The binder covers a surface of molybdopterin-guanine dinucleotide biosynthesis protein B, from Bacillaceae, that comprises two exposed strand edges, a histidine-rich loop and a hydrophobic patch on and around a helix. It is a 69-residue minibinder whose third and fifth strands pair with those edges.

Target sequence: MQICQIAGYKHSGKTTLMNQLVRYFSEKGLQVGSLKHHGHGGEPEGLEGTDSHQHLKSGSVVSGVQGGELTQLTLQMPFELDELIKLYGTFPLDLLLIEGYKQANYRKIVLIKNEADLSLLRELSNIIAVGTRDVTLVENQKYPVFDLNDLKKDISALADYIRRGFDG

Starting binder sequence: GVSLPLEPQDDGSLFVELEVEPPDPRTDLQRLVITIRRRRDDGRVSYDVEIRVYNPDGTLDSELSFTLR

A model of the two together, with the target as the first chain:
């Protein structure tokens, strides 16, 4: 399973780029997973009152519900990102695209929205490319630069940078 | 660690095998929720898989999605 992060601040175009890359690689026949990190800002869980939720409140570590076309399993455990990546690696995924987890050390594309975002290029590790809607912000960067406004033109080149670990 | 080998069965069920370690009693517990939806299109079966991790306060920490064909 190959891994690539898409990192940037809010409204930098992460979700738009994620969706375009998932579509591109899926159309090429890859099995692609998309992982999004919310941290503490995600929506609350709306599963209160389910049988699975009530079993967990009664002290179960693992709980499951199976209906006709839906199966749900719940685990109560502490998870670090590296442990989650090992779990996800048990699925038949060719590529995992990660939105967020900026401080993790996986190969990443960094999105730059404005001049204030340029600090990410000094702070973040393992940068393989930079994406932006304004290429004038990132002139003379040492990384390949992709214009998010014209990504259809550059998507195949960006995809090649993402996959460059395979010849290894 | 947790291992989830997904294996389609003849009756349309999925085989799931979990290795579960006891939680550290001093660590706040997250909840990892795996949702698998079976779909049939023109006699082909696919599975939509979603994995959500919730923080101890109930907020969404992360989500993974993919489709198995």
């Amino acid at each position: 399973m190959q891994i690539c992060q898409i990192a940037g601040y809010k409204h930098s175009g992460k979700t738009t780029l994620m969706n375009q890359l998932v579509r591109y690689f899926s159309e090429k026949g890859l099995q692609v997973g998309s992982l999004k990190h919310h941290g503490h800002g995600g929506e609350p869980e709306g599963l209160e009152g389910t049988d699975s939720h009530q079993h967990l409140k009664s002290g179960s570590v693992v709980s499951g519900v199976q209906g006709g076309e839906l199966t749900q399993l719940t685990l109560q455990m502490p998870f670090e990102l590296d442990e989650l990546i090992k779990l996800y690696g048990t699925f038949p995924l060719d590529l995992l695209l990660i939105e967020g987890y900026k401080q993790a050390n996986y190969r990443k594309i960094v999105l730059i929205k404005n001049e204030a975002d340029l600090s990410l290029l000094r702070e973040l590790s393992n940068i393989i490319a930079v994406g932006t809607r304004d290429v004038t912000l990132v002139e003379n960067q040492k990384y390949p630069v992709f214009d998010l406004n014209d990504l259809k033109k550059d998507i195949s080149a960006l995809a090649d940078y993402i996959r460059r670990g395979f010849d290894g | 660690g947790v291992s989830l080998p997904l294996e389609p069965q003849d009756d349309g069920s999925l085989f799931v095998e979990l290795e579960v370690e006891p939680p550290d009693p001093r660590t706040d517990l997250q909840r990892l929720v795996i949702t698998i939806r079976r779909r049939r299109d023109d006699g082909r079966v696919s599975y939509d898989v979603e994995i959500r991790v919730y923080n101890p306060d109930g907020t969404l920490d992360s989500e993974l999605s993919f489709t198995l064909r």

All structures and binding changes described here are computational predictions, not experimental observations. Each variant is built on the baseline, the best design so far, and compared with it. Substitutions are always in the binder, and target residues are labelled as such.

## Variant 1: Arg31Gln

Binding after Arg31Gln is predicted to be about the same. On strand 3, arginine forms a salt bridge with target Glu45 and a hydrogen bond with target His53, whereas glutamine only brushes the surrounding surface. The arginine's polar contacts therefore appear dispensable.

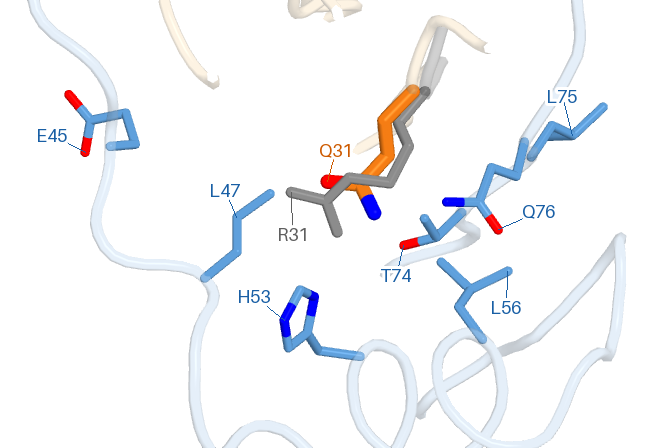
Arg31Gln, with the old side chain in gray, the new one in orange and target residues, including Glu45, His53 and Thr74, in blue. In every panel, a dashed line is a polar contact in that particular model; the discussion ignores those that don't recur across predictions.

## Variant 2: Gly58Ala

The Gly58Ala variant, set against the baseline, is modelled as a roughly equivalent binder. This loop position hydrogen-bonds to target Glu45 backbone to backbone, and the bond survives the added methyl group.

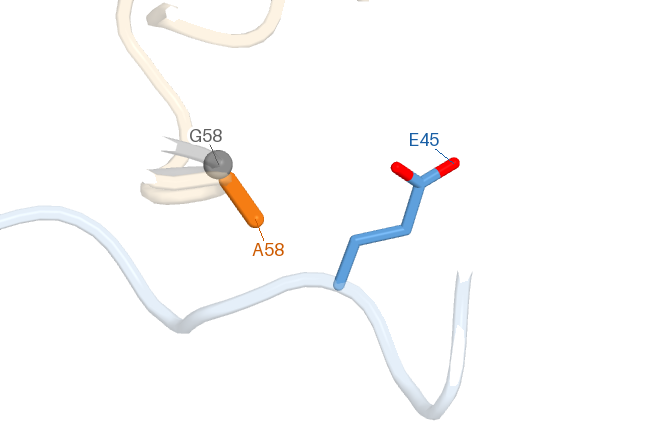
Gly58Ala beside target Glu45.

## Variant 3: Tyr54Arg

In the Tyr54Arg variant, predicted recognition of the target is essentially intact. Both side chains lie against target Glu45 from strand 4. Arginine adds a hydrogen bond to the backbone of target Glu43, but its charge yields no salt bridge.

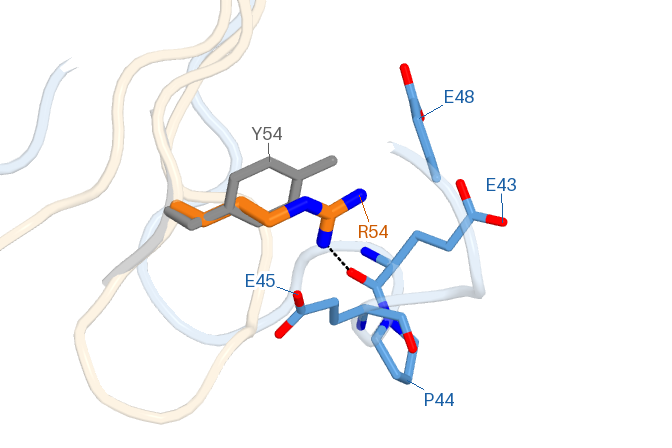
Tyr54Arg with target Glu43, Pro44, Glu45 and Glu48.

## Variant 4: Asp61Tyr

Asp61Tyr is expected to leave binding much as it is. This strand 5 residue keeps its backbone bonds to target His38 and Gly39. The hydrogen bond to target His37 gives way to packing against that histidine and target Gly39, Leu81 and Leu84, which may compensate.

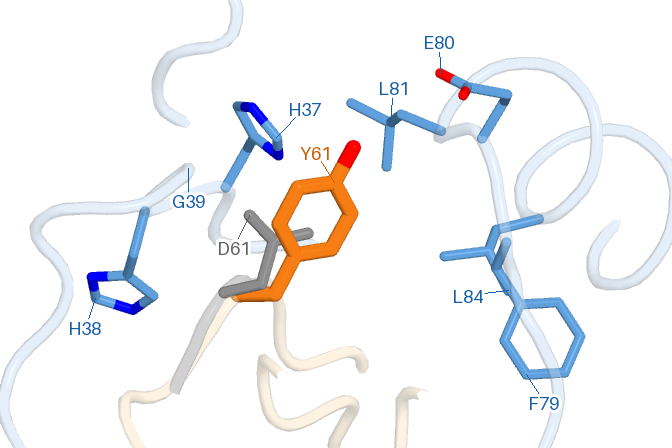
Asp61Tyr with target His37, His38, Gly39, Leu81 and Leu84.

## Variant 5: Asp61Ala

Once Asp61Ala is introduced, the design becomes a weaker binder in the prediction. No reliable pose emerges, so the new contacts are unknown. Alanine offers neither aspartate's hydrogen bond nor tyrosine's broad surface, suggesting that this position needs a side chain able to engage target His37.

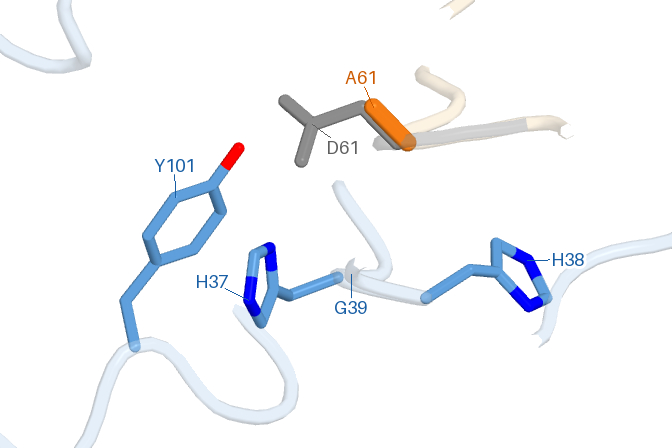
Asp61Ala with target His37, His38, Gly39 and Tyr101.

## Variant 6: Asp28Asn

Computed binding after Asp28Asn is about the same. Either residue only grazes target Pro78 from a binder loop, so the negative charge seems to contribute little.

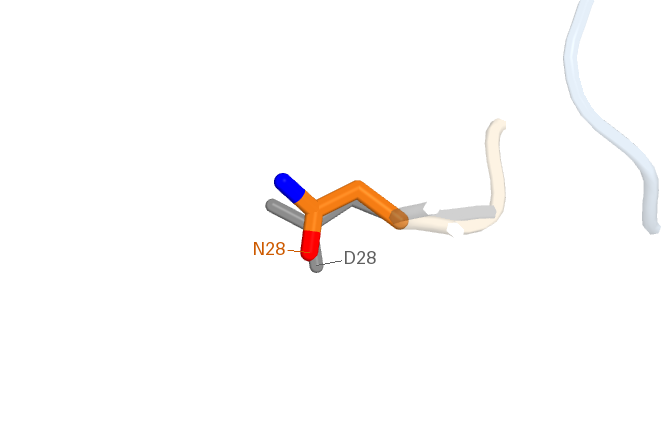
Close-up of Asp28Asn, with no target residue near enough to draw.

## Variant 7: Val20Met, Leu32Thr and Leu60Ser

The variant combining Val20Met, Leu32Thr and Leu60Ser is predicted to be a weaker binder than the baseline. Val20, on strand 2, originally meets target Met77; Leu32, on strand 3, meets target Leu75, Phe79 and Leu87; and loop residue Leu60 meets target His38 and Gly42. The new complex cannot be placed with confidence. Replacing leucines with small polar residues plausibly removes packing, but no single substitution can be blamed.

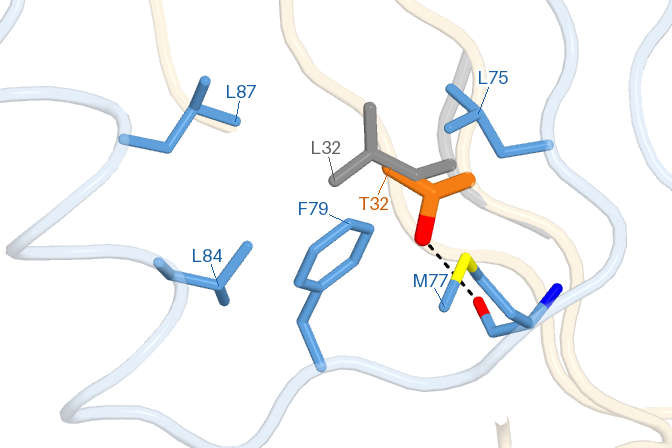
Leu32Thr with target Leu75, Phe79 and Leu87.

## Variant 8: Asp57Met

In the Asp57Met variant, modelled recognition is largely unchanged. The loop aspartate skims target His40, and methionine finds no lasting partner. Nearby, binder Asn55 and Asp61 lose their hydrogen bonds to target Gly39 at no evident cost.

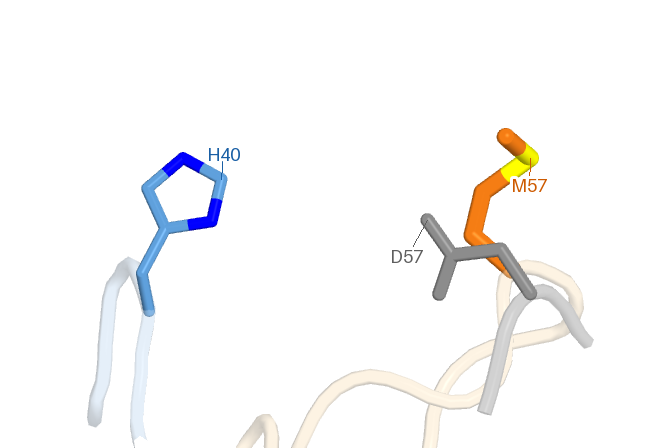
Asp57Met near target His40.

## Variant 9: Ser3Thr

Ser3Thr is expected to have little effect on binding. This strand 1 serine scarcely reaches target Thr90, and threonine makes no stable contact, as fits a position at the rim of the interface.

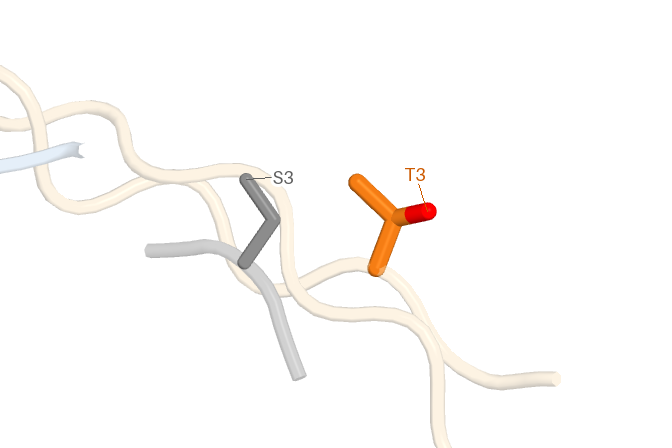
Ser3Thr, with the old binder laid onto the new pose and no target residue in drawing range.

## Variant 10: Asp28Ala

With Asp28Ala introduced, the binder is predicted to be neither appreciably tighter nor weaker. The faint contact with target Pro78 disappears. Together with the asparagine result, this suggests that the loop side chain does little for the interface.

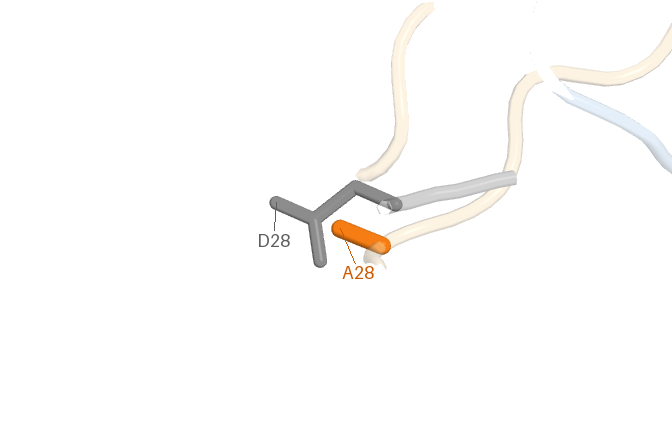
Close-up of Asp28Ala, with no target residue close enough to show.

## Variant 11: Asp61Glu

Binding after Asp61Glu is computed to be about the same. Glutamate preserves the backbone pairing and the hydrogen bond to target His37, and also rests against that residue. Aspartate, glutamate and tyrosine all engage this histidine, which may be what separates them from alanine.

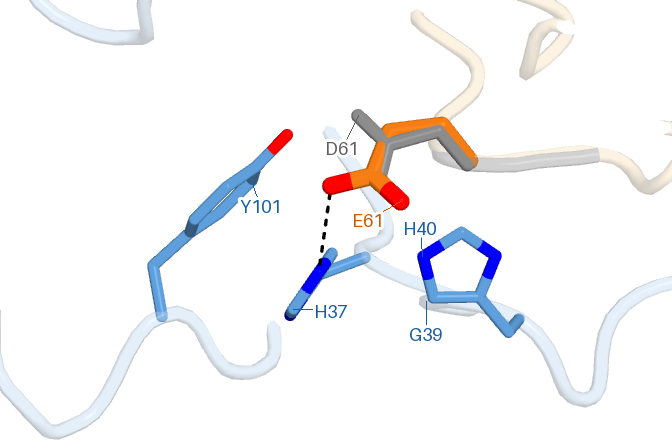
Asp61Glu with target His37, Gly39, His40 and Tyr101.

## Variant 12: Val2Phe, Asp57Asn and Ser65Gln

Set against the baseline, the Val2Phe, Asp57Asn and Ser65Gln variant is modelled as a comparable binder. Position 2, on strand 1, loses its packing against target Leu87, and Asn57 has no steady partner. On strand 5, Gln65 keeps the backbone bond to target Ser34 but not the side-chain bond. These losses appear tolerable, and the starting design remains the baseline.

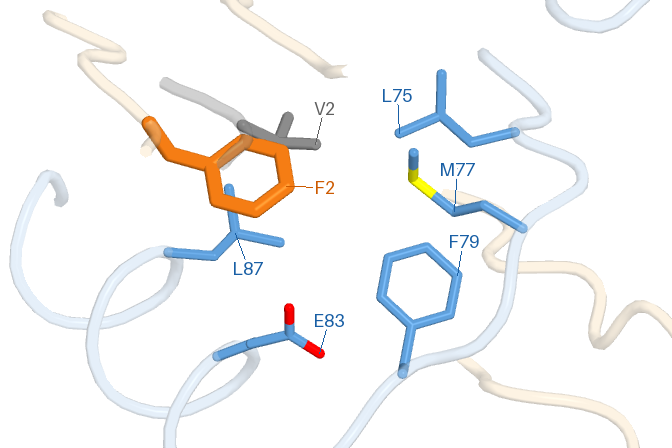
Val2Phe with target Met77, Phe79 and Leu87.

## Variant 13: Leu32Met

In the Leu32Met variant, predicted recognition of the target is better. Like leucine, methionine pairs with the backbone of target Leu75 and sits among target Leu75, Phe79 and Leu87. Elsewhere, binder Pro23, Gln30 and Arg31 gain packing while Leu4, Val33 and Val53 lose some. The flexible, unbranched side chain may fit the patch more easily, although the contacts do not settle the cause. This variant becomes the baseline.

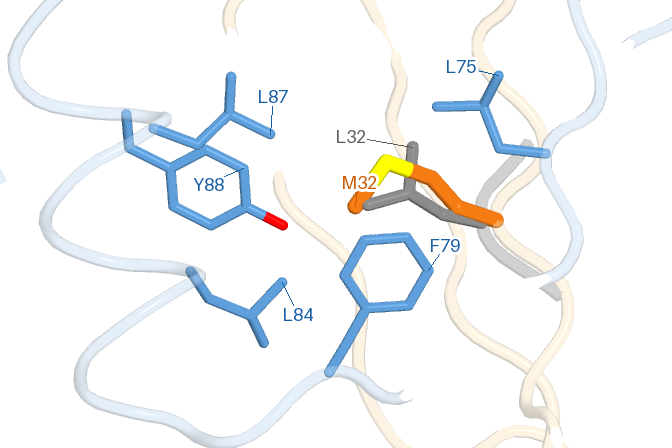
Leu32Met with target Leu75, Phe79, Leu84, Leu87 and Tyr88.

## Variant 14: Tyr54Phe, Ser62Ala and Phe66Leu

Together, Tyr54Phe, Ser62Ala and Phe66Leu are expected to weaken binding greatly. In the baseline, Tyr54 lies against target Glu45, while on strand 5 Ser62 lightly touches the region around target His37 and Phe66 presses on target Phe91 and Leu93. The variant has no dependable pose. Losing the aromatic ring at position 66 is one possible cause, inseparable here from losing the two hydroxyl groups.

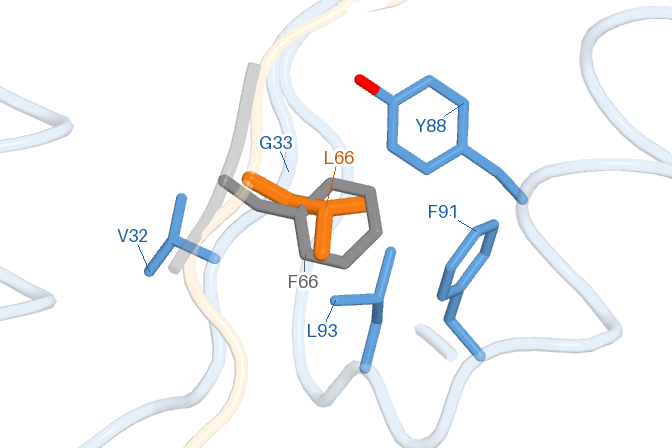
Phe66Leu with target Tyr88, Phe91 and Leu93.

## Variant 15: Leu4Arg, Glu63Trp and Phe66Tyr

Once Leu4Arg, Glu63Trp and Phe66Tyr are introduced, the design is predicted to bind far more weakly. Leu4, on strand 1, and Phe66 previously both contact target Phe91, and Glu63, on strand 5, hydrogen-bonds to target His38. Adding charge and a hydroxyl at a hydrophobic patch could be costly, as could tryptophan's bulk, but the new arrangement is uncertain. Both this variant and the preceding one alter Phe66 without isolating its role.

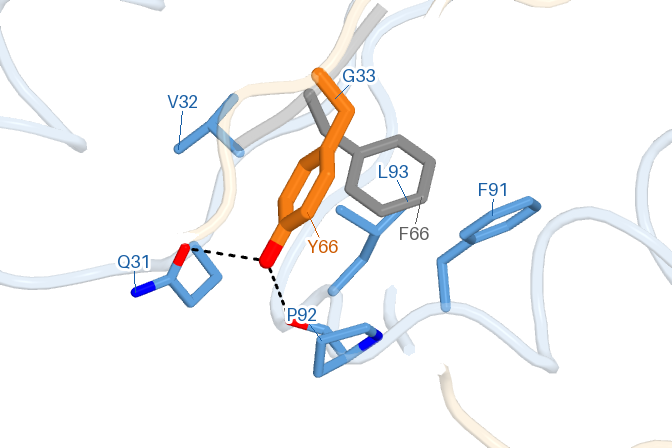
Phe66Tyr with target Phe91, Pro92 and Leu93.

## Variant 16: Ile51Ser

Binding after Ile51Ser is predicted to be stronger. On strand 4, isoleucine lies against target Tyr88 and Phe91. Serine gives up the phenylalanine contact but stays against the tyrosine and hydrogen-bonds to it. Binder Met32 now also reaches target Tyr88, and Leu4 gains a backbone hydrogen bond to target Thr90. Satisfying the tyrosine's hydroxyl in hydrophobic surroundings may explain the gain. Ser51 joins Met32 in the baseline.

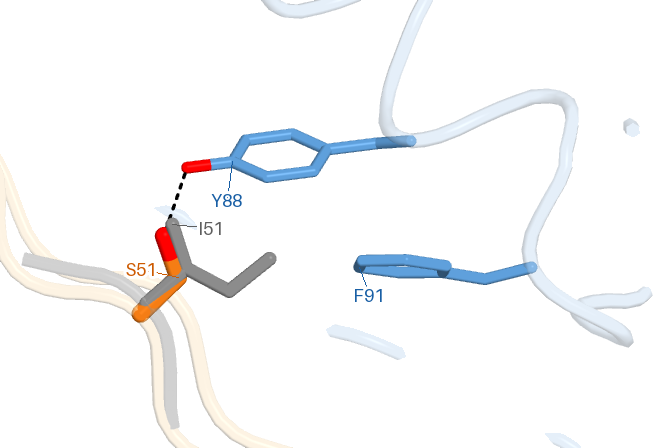
Ile51Ser with target Tyr88 and Phe91.

## Variant 17: Arg31Gln

The Arg31Gln variant, set against the current baseline, is modelled as a stronger binder. Here arginine already lacks its original salt bridge. Glutamine keeps the packing against target Leu56 and Thr74, adds target Ser52, and bonds to the backbone of target His53. Binder Arg52 meanwhile gains a salt bridge with target Glu45. The same substitution is neutral in the starting design, so its value appears to depend on the intervening changes. It is carried forward.

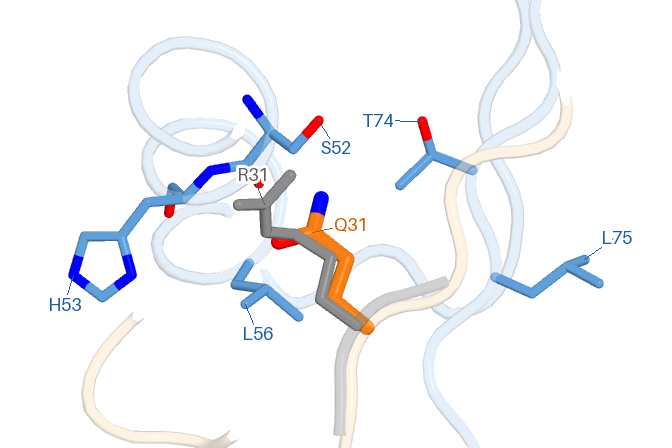
Arg31Gln with target Ser52, His53, Leu56 and Thr74.

## Variant 18: Ile36Trp

In the Ile36Trp variant, computed recognition is far poorer. Tryptophan retains the strand 3 backbone bond to target Thr71 and adds packing there. However, binder Leu4, Val20 and Pro23 lose their packing against target Phe91, Val62 and Met77, respectively. The bulky ring may shift the binder, gaining a local contact at the expense of distant ones.

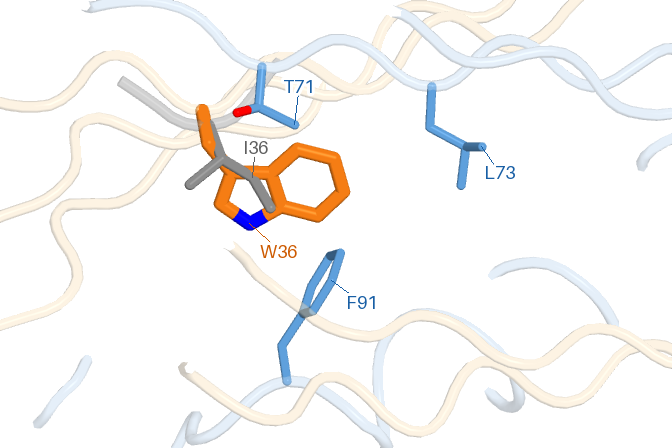
Ile36Trp with target Thr71, Leu73 and Phe91.

## Variant 19: Pro5Arg, Gln31Thr and Ser65Val

Pro5Arg, Gln31Thr and Ser65Val are together expected to improve binding. Position 5, on strand 1, remains only marginally in touch with target Thr90. Thr31 exchanges glutamine's contacts for packing against target Leu47, and Val65 keeps only the backbone bond to target Ser34. Threonine and valine favor strands, whereas proline suits them poorly, so the gain may reflect better-formed strands, though no substitution is isolated. All three are kept.

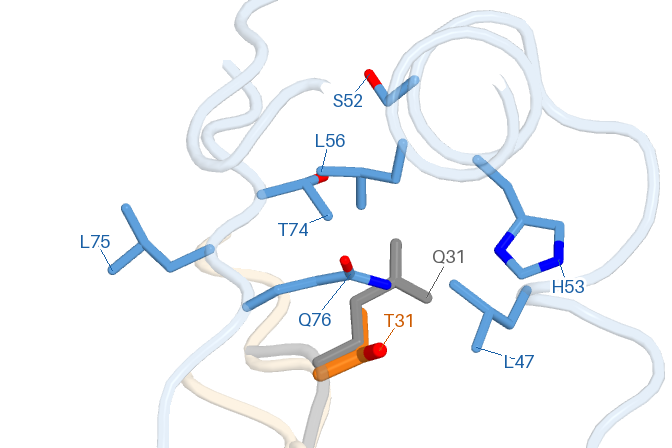
Gln31Thr with target Leu47, Ser52, His53, Leu56 and Thr74.

## What the predictions favor

The best design carries Pro5Arg, Arg31Thr, Leu32Met, Ile51Ser and Ser65Val. It is predicted to bind far better than the starting design, and its interface is modelled with confidence.

Final binder sequence: GVSLRLEPQDDGSLFVELEVEPPDPRTDLQTMVITIRRRRDDGRVSYDVESRVYNPDGTLDSELVFTLR

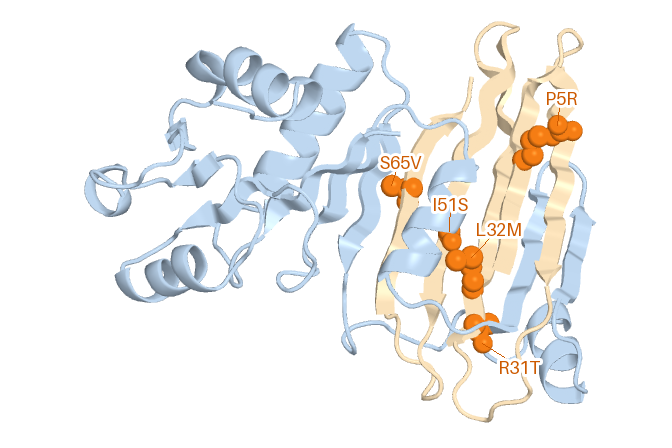
The final complex, with the target in pale blue, the binder in pale orange and side chains that differ from the start as orange spheres.

The predictions favor a binder that pairs with both target edges: strand 3 along target Glu69 to Met77, and strand 5 along target Ser34 to Gly39. Within these strands, binder positions 31 and 65 accept β-branched residues and do not need their original side-chain hydrogen bonds.

At the hydrophobic patch, the preferred residues are methionine at binder position 32, against target Leu75, Phe79, Leu87 and Tyr88, and a small hydrogen-bonding serine at position 51, facing target Tyr88. Binder Leu4, Leu64 and Phe66 cover target Phe91 and seem best kept hydrophobic. Position 61 calls for a side chain that engages target His37, by hydrogen bonding or packing, while peripheral positions 3, 28, 57 and 58 tolerate the substitutions tried.

The predictions disfavor alanine at position 61 and bulky tryptophan at position 36. They also disfavor combinations that put small polar residues at positions 32 and 60 or that replace Phe66, although the individual contributions within those combinations remain unresolved.